Fitting a minibinder to an acyl carrier protein

A surface that mixes exposed hydrocarbon with charged groups poses a chemical problem: covering the nonpolar atoms is favorable, but pulling water away from the neighboring charges is costly. The site considered here, on an acyl carrier protein from Micromonospora, has this character. It spans a helix and the following loop, and its partner is an 86-residue helical minibinder. Nothing here is measured; all structures and outcomes are predictions.

Target sequence: MGGTDLRSRIAELVSEATAGEVAAADVLAGGSMVALGVDSLGLLRLVDALELEYGVEVELAGAGRPLDTLDDLVELVSAAGQAATGSGGDGRAVS

Starting binder: SLRELRELARLARKLLRYVRRAGREGTGTPALIQLFIGIANEIVRETRRVIRAMKRAGLMSRAAYRAVRRARRYLDRVNRAIRRLQ

Computed backbone of the complex, before any changes:
Amino acid sequence: MGGTDLRSRIAELVSEATAGEVAAADVLAGGSMVALGVDSLGLLRLVDALELEYGVEVELAGAGRPLDTLDDLVELVSAAGQAATGSGGDGRAVS
Amino acid sequence: SLRELRELARLARKLLRYVRRAGREGTGTPALIQLFIGIANEIVRETRRVIRAMKRAGLMSRAAYRAVRRARRYLDRVNRAIRRLQ
């Protein structure tokens, strides 16, 4: 999925995680998801959706990458894809 | 809807996994513990809201009651796991 398609899809997942209370268009416009109204349950739903769709493993601990904006989420998913590509097989010569 | 109840039960199970992981890894800071508590409370509130809506619509089936019991069992386990972190 290209960069623009990925951004749009993740924005849809955020909106779905809030049962549509936060519009995908508002997520796409940027800004803080907390300020837009994503609550703690919405965050868990979002994490669940990202893991199901993209296979990423998201940490809820505060030591990780901040997950406050759509760009943060896009970077998280993109970084996970790069790491998976770079580590392709376990124990294979990592290129 | 029944789909919503099943989702809430699944989310309670996922929360339990996070709480237990925090215990195993020793990463249960006070802030993280409060986040876990907040999410659990939201799941309870949403489950109650869905139950009330389904009762008003006459849609509480045997399957719906089973989904509620599942969610409650996971939430009980979450509460116990959170107490172990404290």
């Amino acid at each position: 999925m290209g960069g623009t398609d990925l951004r749009s899809r993740i924005a849809e997942l955020v909106s779905e995680a809030t049962a549509g209370e936060v519009a995908a268009a508002d997520v796409l416009a940027g800004g803080s998801m907390v300020a837009l109204g994503v609550d703690s349950l919405g965050l868990l739903r979002l994490v669940d959706a990202l893991e199901l769709e993209y296979g990423v493993e998201v940490e809820l601990a505060g030591a990780g990458r901040p997950l406050d904006t759509l760009d943060d989420l896009v970077e998280l998913v993109s970084a996970a894809g790069q790491a998976a590509t770079g580590s392709g097989g376990d124990g294979r010569a990592v290129s | 809807s029944l789909r919503e109840l099943r989702e809430l039960a699944r989310l309670a199970r996922k929360l339990l996994r996070y709480v237990r992981r925090a215990g195993r890894e020793g990463t249960g800071t006070p802030a993280l513990i409060q986040l876990f508590i907040g999410i659990a409370n939201e799941i309870v509130r949403e489950t109650r809201r869905v139950i009330r809506a389904m009762k008003r619509a006459g849609l509480m089936s045997r399957a719906a009651y089973r989904a509620v019991r599942r969610a409650r069992r996971y939430l009980d386990r979450v509460n116990r796991a959170i107490r172990r972190l404290q």

Every replacement is made in the binder. Each design is built on and compared with the baseline, meaning the best design so far, which at first is the starting sequence.

The first design changes isoleucine 39 to lysine. Ile39 sits on the binder's second helix, against target Ser40 and Leu44. Per the model, this replacement probably lowers affinity for the target. No reliable bound arrangement emerges, so the new contacts are unknown, but placing a charge beside a leucine plausibly costs hydration for little return.

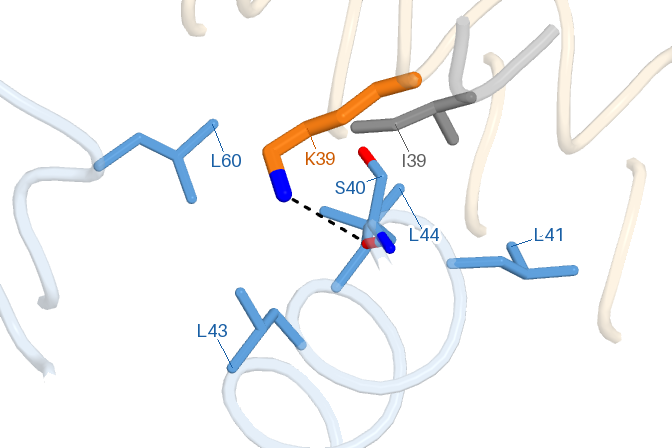
Isoleucine 39 to lysine, with the old side chain in gray, the new one in orange, and target Ser40, Leu41, Leu43, Leu44 and Leu60 in blue. The close-ups each come from a single predicted structure, whose polar contacts are dashed; only those that persist from model to model count as bonds in the text.

The next design pairs arginine 10 to tyrosine with isoleucine 39 to threonine. Arg10, on the binder's first helix, forms a salt bridge with target Asp48, while Ile39 meets target Ser40 and Leu44. Scoring the pair suggests essentially unchanged binding, and the baseline stays. Tyr10 lies against target Asp48 and hydrogen-bonds to it, and Thr39 keeps isoleucine's partners, adding a backbone hydrogen bond to target Ser40. Each may be an adequate substitute, or their effects may cancel.

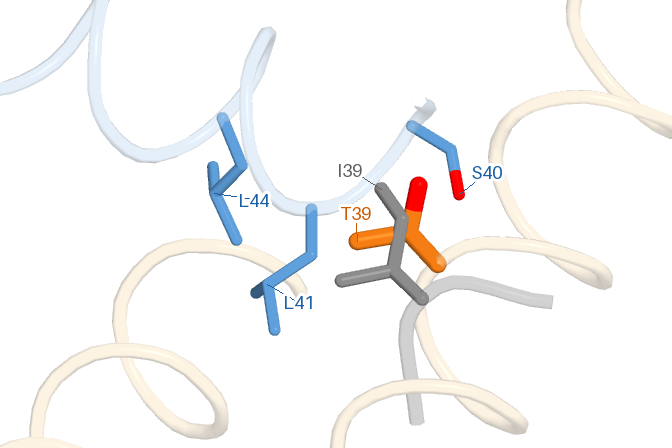
Isoleucine 39 to threonine, beside target Ser40, Leu41 and Leu44.

Now take arginine 10 to valine, again at the salt bridge with target Asp48. This variant is predicted to bind less avidly than the baseline. The model cannot place it with confidence. Unlike arginine or tyrosine, valine offers the aspartate no polar partner, which may explain the loss.

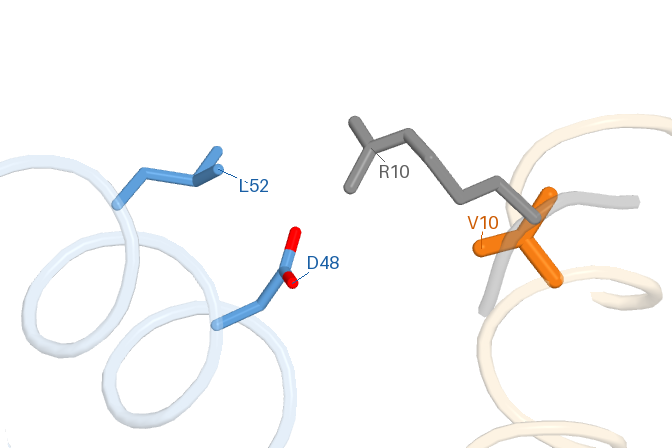
Arginine 10 to valine, with target Asp48 and Leu52.

Consider leucine 11 to arginine together with isoleucine 39 to asparagine. Leu11, on the first helix, rests against target Leu44, Arg45 and Asp48, and Ile39 touches that same leucine. Relative to the baseline, predicted affinity is sharply lowered. There is no dependable complex to inspect. Both replacements put polar groups where hydrocarbon covers target Leu44, a likely penalty, though their shares cannot be separated.

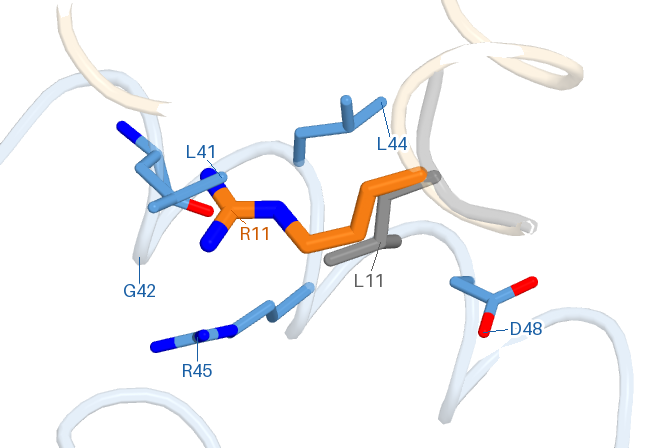
Leucine 11 to arginine, overlaid on the baseline's pose, with target Leu41, Leu44, Arg45 and Asp48.

Another design changes lysine 14 to asparagine on the first helix. Lys14 lies along target Leu44 and Asp48 and forms salt bridges with target Asp48 and Glu51. The modelled interface after this replacement is plausibly less stable. Its geometry is uncertain, but a short, neutral amide presumably cannot reproduce lysine's reach and charge pairing.

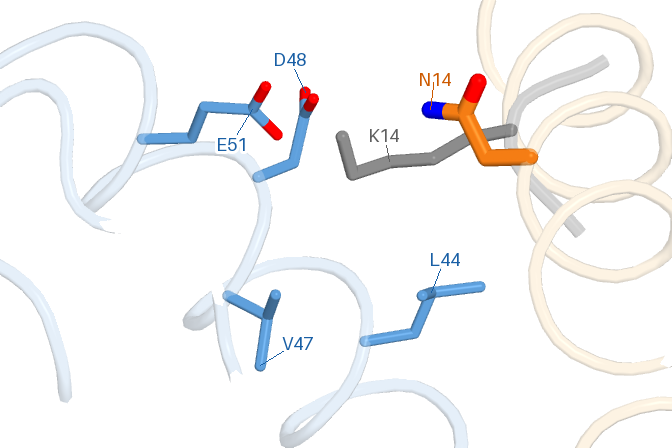
Lysine 14 to asparagine, near target Leu44, Val47, Asp48 and Glu51.

On the binder's second helix, Glu42 touches target Leu41 and sits near target Asp39. Change glutamate 42 to glycine and the design ends up a much stronger binder in the prediction, becoming the new baseline. Gly42 only grazes target Leu41, so the gain probably comes from removing repulsion between neighboring carboxylates. A contact can cost more than it contributes.

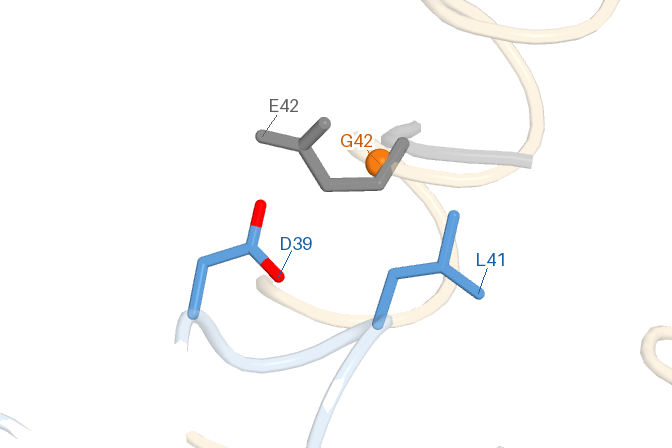
Glutamate 42 to glycine, with target Asp39 and Leu41.

Next come glutamate 7 to leucine and isoleucine 39 to methionine. Glu7, on the first helix, pairs with the charge of target Arg45, and Ile39 still meets target Ser40 and Leu44. Per the model, the combination probably boosts affinity, and both replacements are carried forward. Leu7 gives up the salt bridge and merely brushes target Asp48. Met39 keeps isoleucine's partners and also reaches target Leu43 and Leu60. Its flexible, nonpolar chain is an appealing explanation, although neither replacement is tested alone.

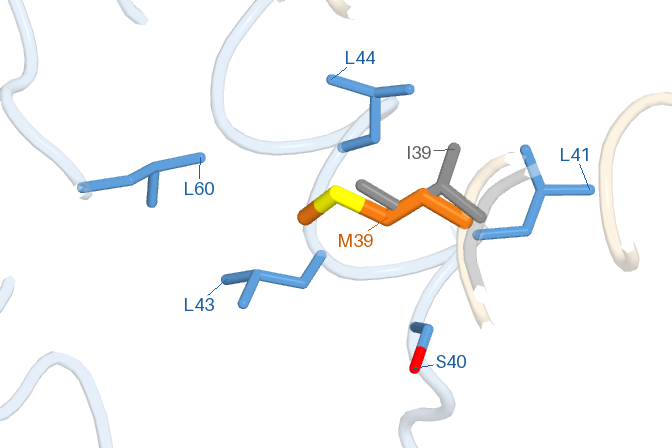
Isoleucine 39 to methionine, among target Ser40, Leu41, Leu43, Leu44 and Leu60.

The following design combines leucine 7 to valine with tyrosine 18 to phenylalanine. Leu7 has little contact. Tyr18, farther along the first helix, covers target Val47 and Leu60 and hydrogen-bonds to target Glu51 and the backbone of target Val58. Scoring these replacements suggests better binding, so both enter the baseline. Val7 skims target Arg45, while Phe18 loses the hydrogen bonds but touches target Leu44 as well as Val47 and Leu60. Binder Thr27 and Ile43 also gain contact with target Ala61 and Leu44, respectively. Better nonpolar packing may outweigh the lost bonds, but the credit belongs to the pair.

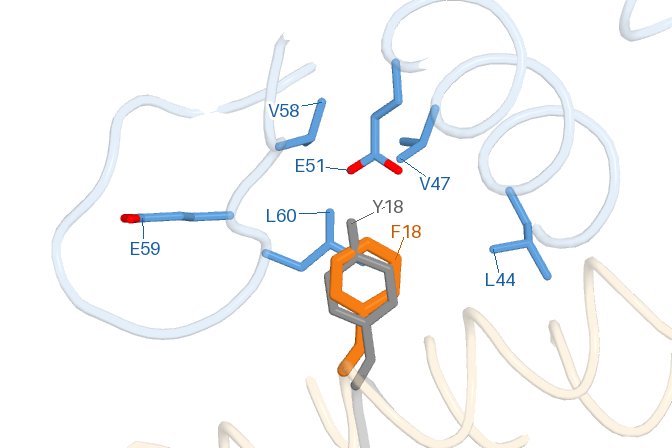
Tyrosine 18 to phenylalanine, with target Leu44, Val47, Glu51, Val58 and Leu60.

Leucine 11 to tyrosine alters the residue lying against target Leu44, Arg45 and Asp48. By computation, this variant is likely to bind less avidly than the baseline. Tyr11 keeps those neighbors and adds target Leu41, yet binder Phe18 loses target Leu44 and binder Thr27 loses target Ala61. The larger ring seems to disturb the fit elsewhere.

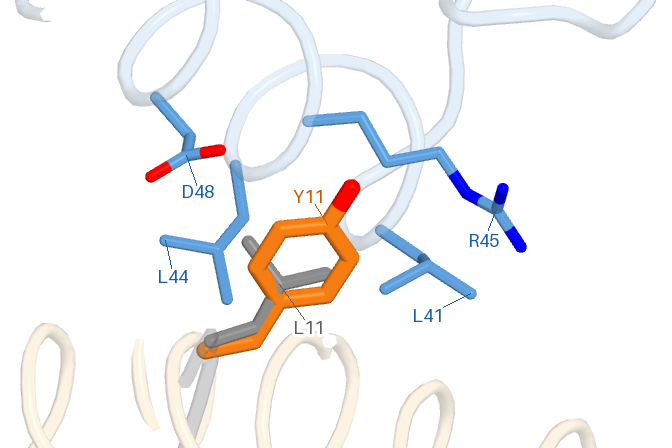
Leucine 11 to tyrosine, beside target Leu41, Leu44, Arg45 and Asp48.

Consider threonine 27 to serine, in the binder loop where Thr27 meets target Ala61 and Gly62. Predicted affinity is neither appreciably raised nor lowered, and the baseline keeps threonine. Ser27 makes only glancing contact with the same residues, suggesting that threonine's methyl group contributes little.

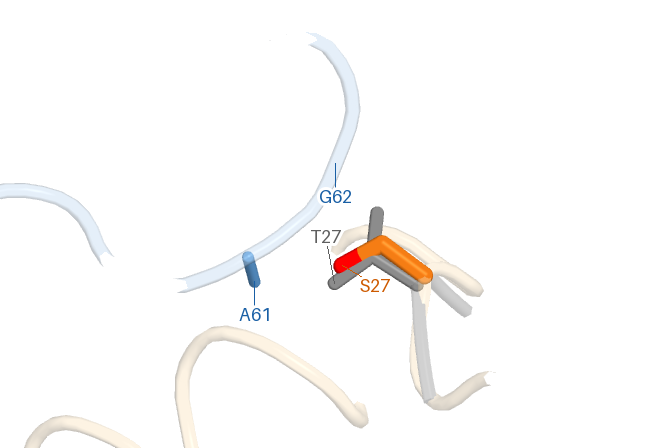
Threonine 27 to serine, with target Ala61 and Gly62.

On the second helix, phenylalanine 36 to serine accompanies glutamate 46 to arginine. Phe36 just reaches target Leu60, and Glu46 leans on target Leu41. The computed interface afterward is plausibly less stable. Ser36 has no consistent partner, while Arg46 still touches target Leu41 but brings its positive charge near target Arg45. Repulsion is a reasonable suspect, though losing the aromatic ring may also matter.

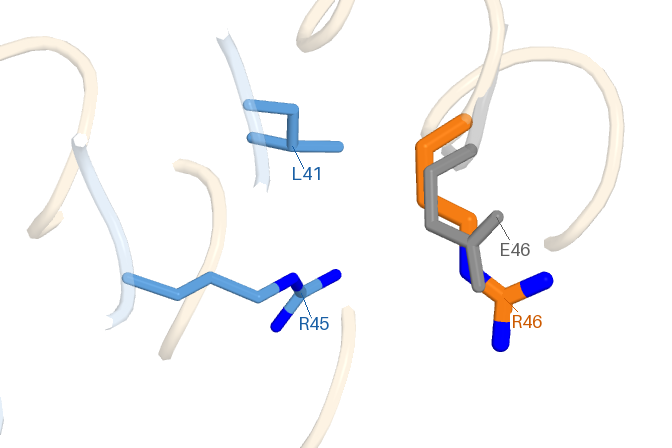
Glutamate 46 to arginine, near target Leu41 and Arg45.

On the first helix, Leu8 grazes target Arg45, and Lys14 pairs with target Asp48 and Glu51. Change leucine 8 to glutamine and lysine 14 to tyrosine, and the design is expected to end up a far weaker binder. Gln8 remains marginal. Tyr14 spreads over target Leu44, Val47, Asp48 and Glu51, hydrogen-bonding to that glutamate and the valine's backbone. These contacts apparently fail to repay the lost salt bridges, although an effect of Gln8 cannot be excluded.

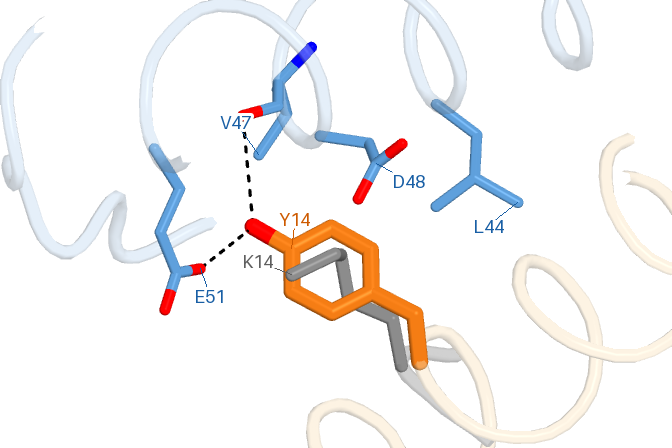
Lysine 14 to tyrosine, with target Leu44, Val47, Asp48 and Glu51.

Another pairing is threonine 27 to leucine with leucine 35 to tyrosine. Thr27 meets target Ala61 and Gly62, and Leu35, on the second helix, nestles against target Ser40 and Leu43. Per the model, these replacements probably lower affinity greatly. Leu27 retains only the alanine, Tyr35 scarcely reaches the serine, and binder Leu32 loses target Leu60. One or both larger side chains may keep this region from seating properly.

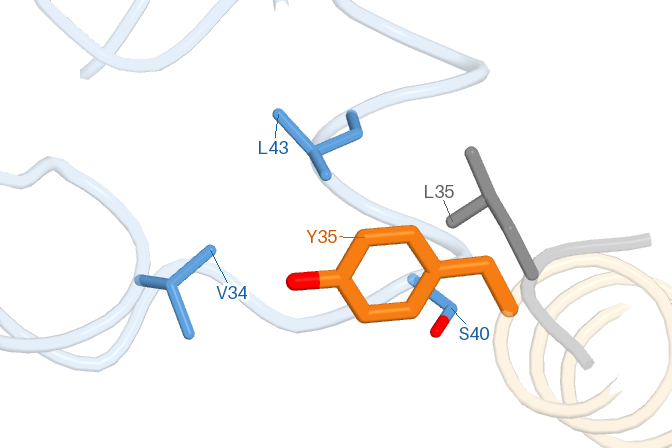
Leucine 35 to tyrosine, near target Val34, Ser40 and Leu43.

Leucine 11 to phenylalanine revisits the contact with target Leu44, Arg45 and Asp48. Scoring it suggests poorer binding. Like tyrosine, Phe11 adds target Leu41 while binder Phe18 and Thr27 lose contacts. Binder Arg17 gains a hydrogen bond to the backbone of target Val58, but binder Arg21 loses its salt bridge with target Glu57. Since both rings fare poorly, bulk is a likelier cause than tyrosine's hydroxyl.

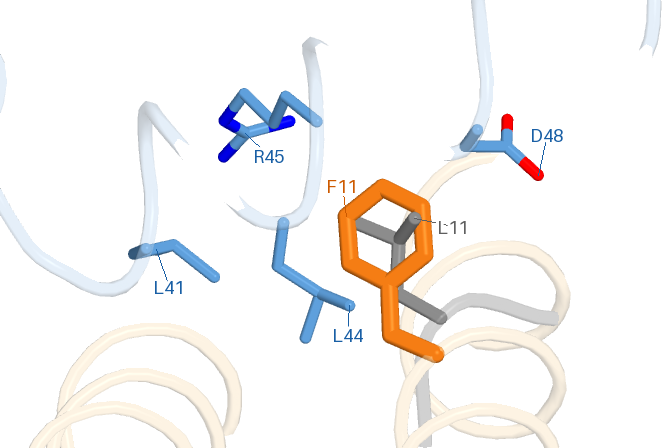
Leucine 11 to phenylalanine, among target Leu41, Leu44, Arg45 and Asp48.

Next is glycine 42 to glutamate, where Gly42 hardly meets target Leu41. This variant is predicted to bind less avidly than the baseline. Glu42 regains contact with that leucine but again approaches target Asp39, and binder Thr27 and Leu35 lose some packing. The result supports the charge repulsion inferred earlier.

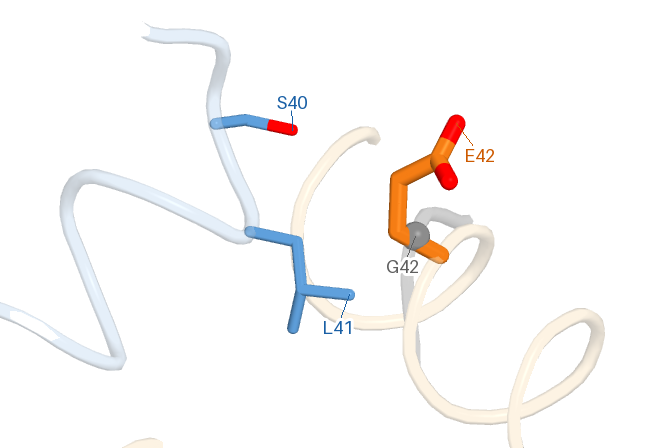
Glycine 42 to glutamate, with target Ser40 and Leu41.

Consider leucine 8 to alanine, at a position that only brushes target Arg45. Computed affinity is about level with the baseline, which is retained. Ala8 makes no lasting contact with the target, consistent with a peripheral position.

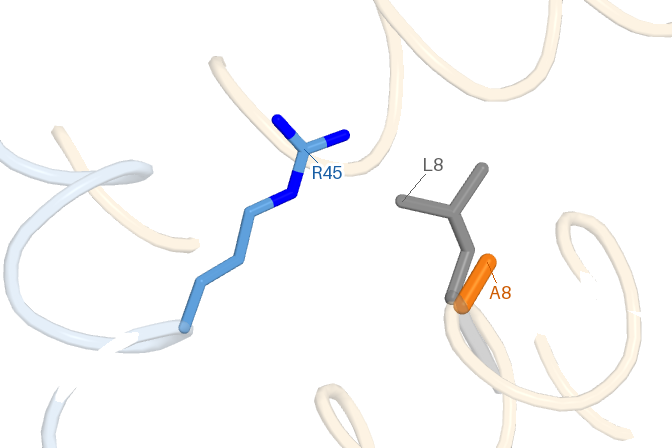
Leucine 8 to alanine, beside target Arg45.

The best design overall carries glutamate 7 to valine, tyrosine 18 to phenylalanine, isoleucine 39 to methionine and glutamate 42 to glycine. Its interface is modelled with confidence, and it is predicted to bind far better than the start.

Final binder: SLRELRVLARLARKLLRFVRRAGREGTGTPALIQLFIGMANGIVRETRRVIRAMKRAGLMSRAAYRAVRRARRYLDRVNRAIRRLQ

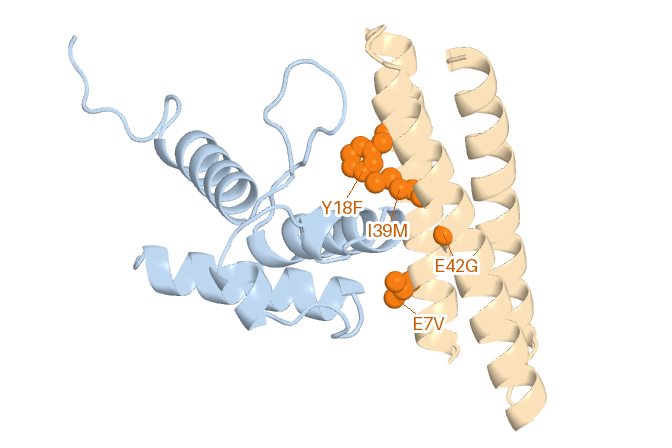
The final complex, with the target in pale blue, the binder in pale orange, and side chains that differ from the start as orange spheres.

The predictions favor a nonpolar center of well-matched size. Binder Leu11, Phe18, Met39 and Ile43 gather around target Leu44, while binder Leu32 and Leu35 extend the cover to target Leu60 and Leu43. Position 11 prefers leucine to the aromatic rings tried, and position 39 disfavors lysine. Support for Phe18 and Met39, like the caution against enlarging positions 27 and 35, comes from paired replacements.

Alongside that center, the predictions favor positive side chains facing the target's acids. Binder Lys14 pairs with target Asp48 and Glu51, and binder position 10 appears to need a polar partner for the same aspartate, such as arginine. Binder Arg17 and Arg21 continue the pattern toward target Glu51, Glu57 and Glu59, though neither is varied. Like charges are best kept apart, which means avoiding glutamate at binder position 42 and, less certainly, arginine at 46. Extra contacts seem to be a poor trade when they sacrifice the charge pairing at position 14 or unsettle the surrounding packing.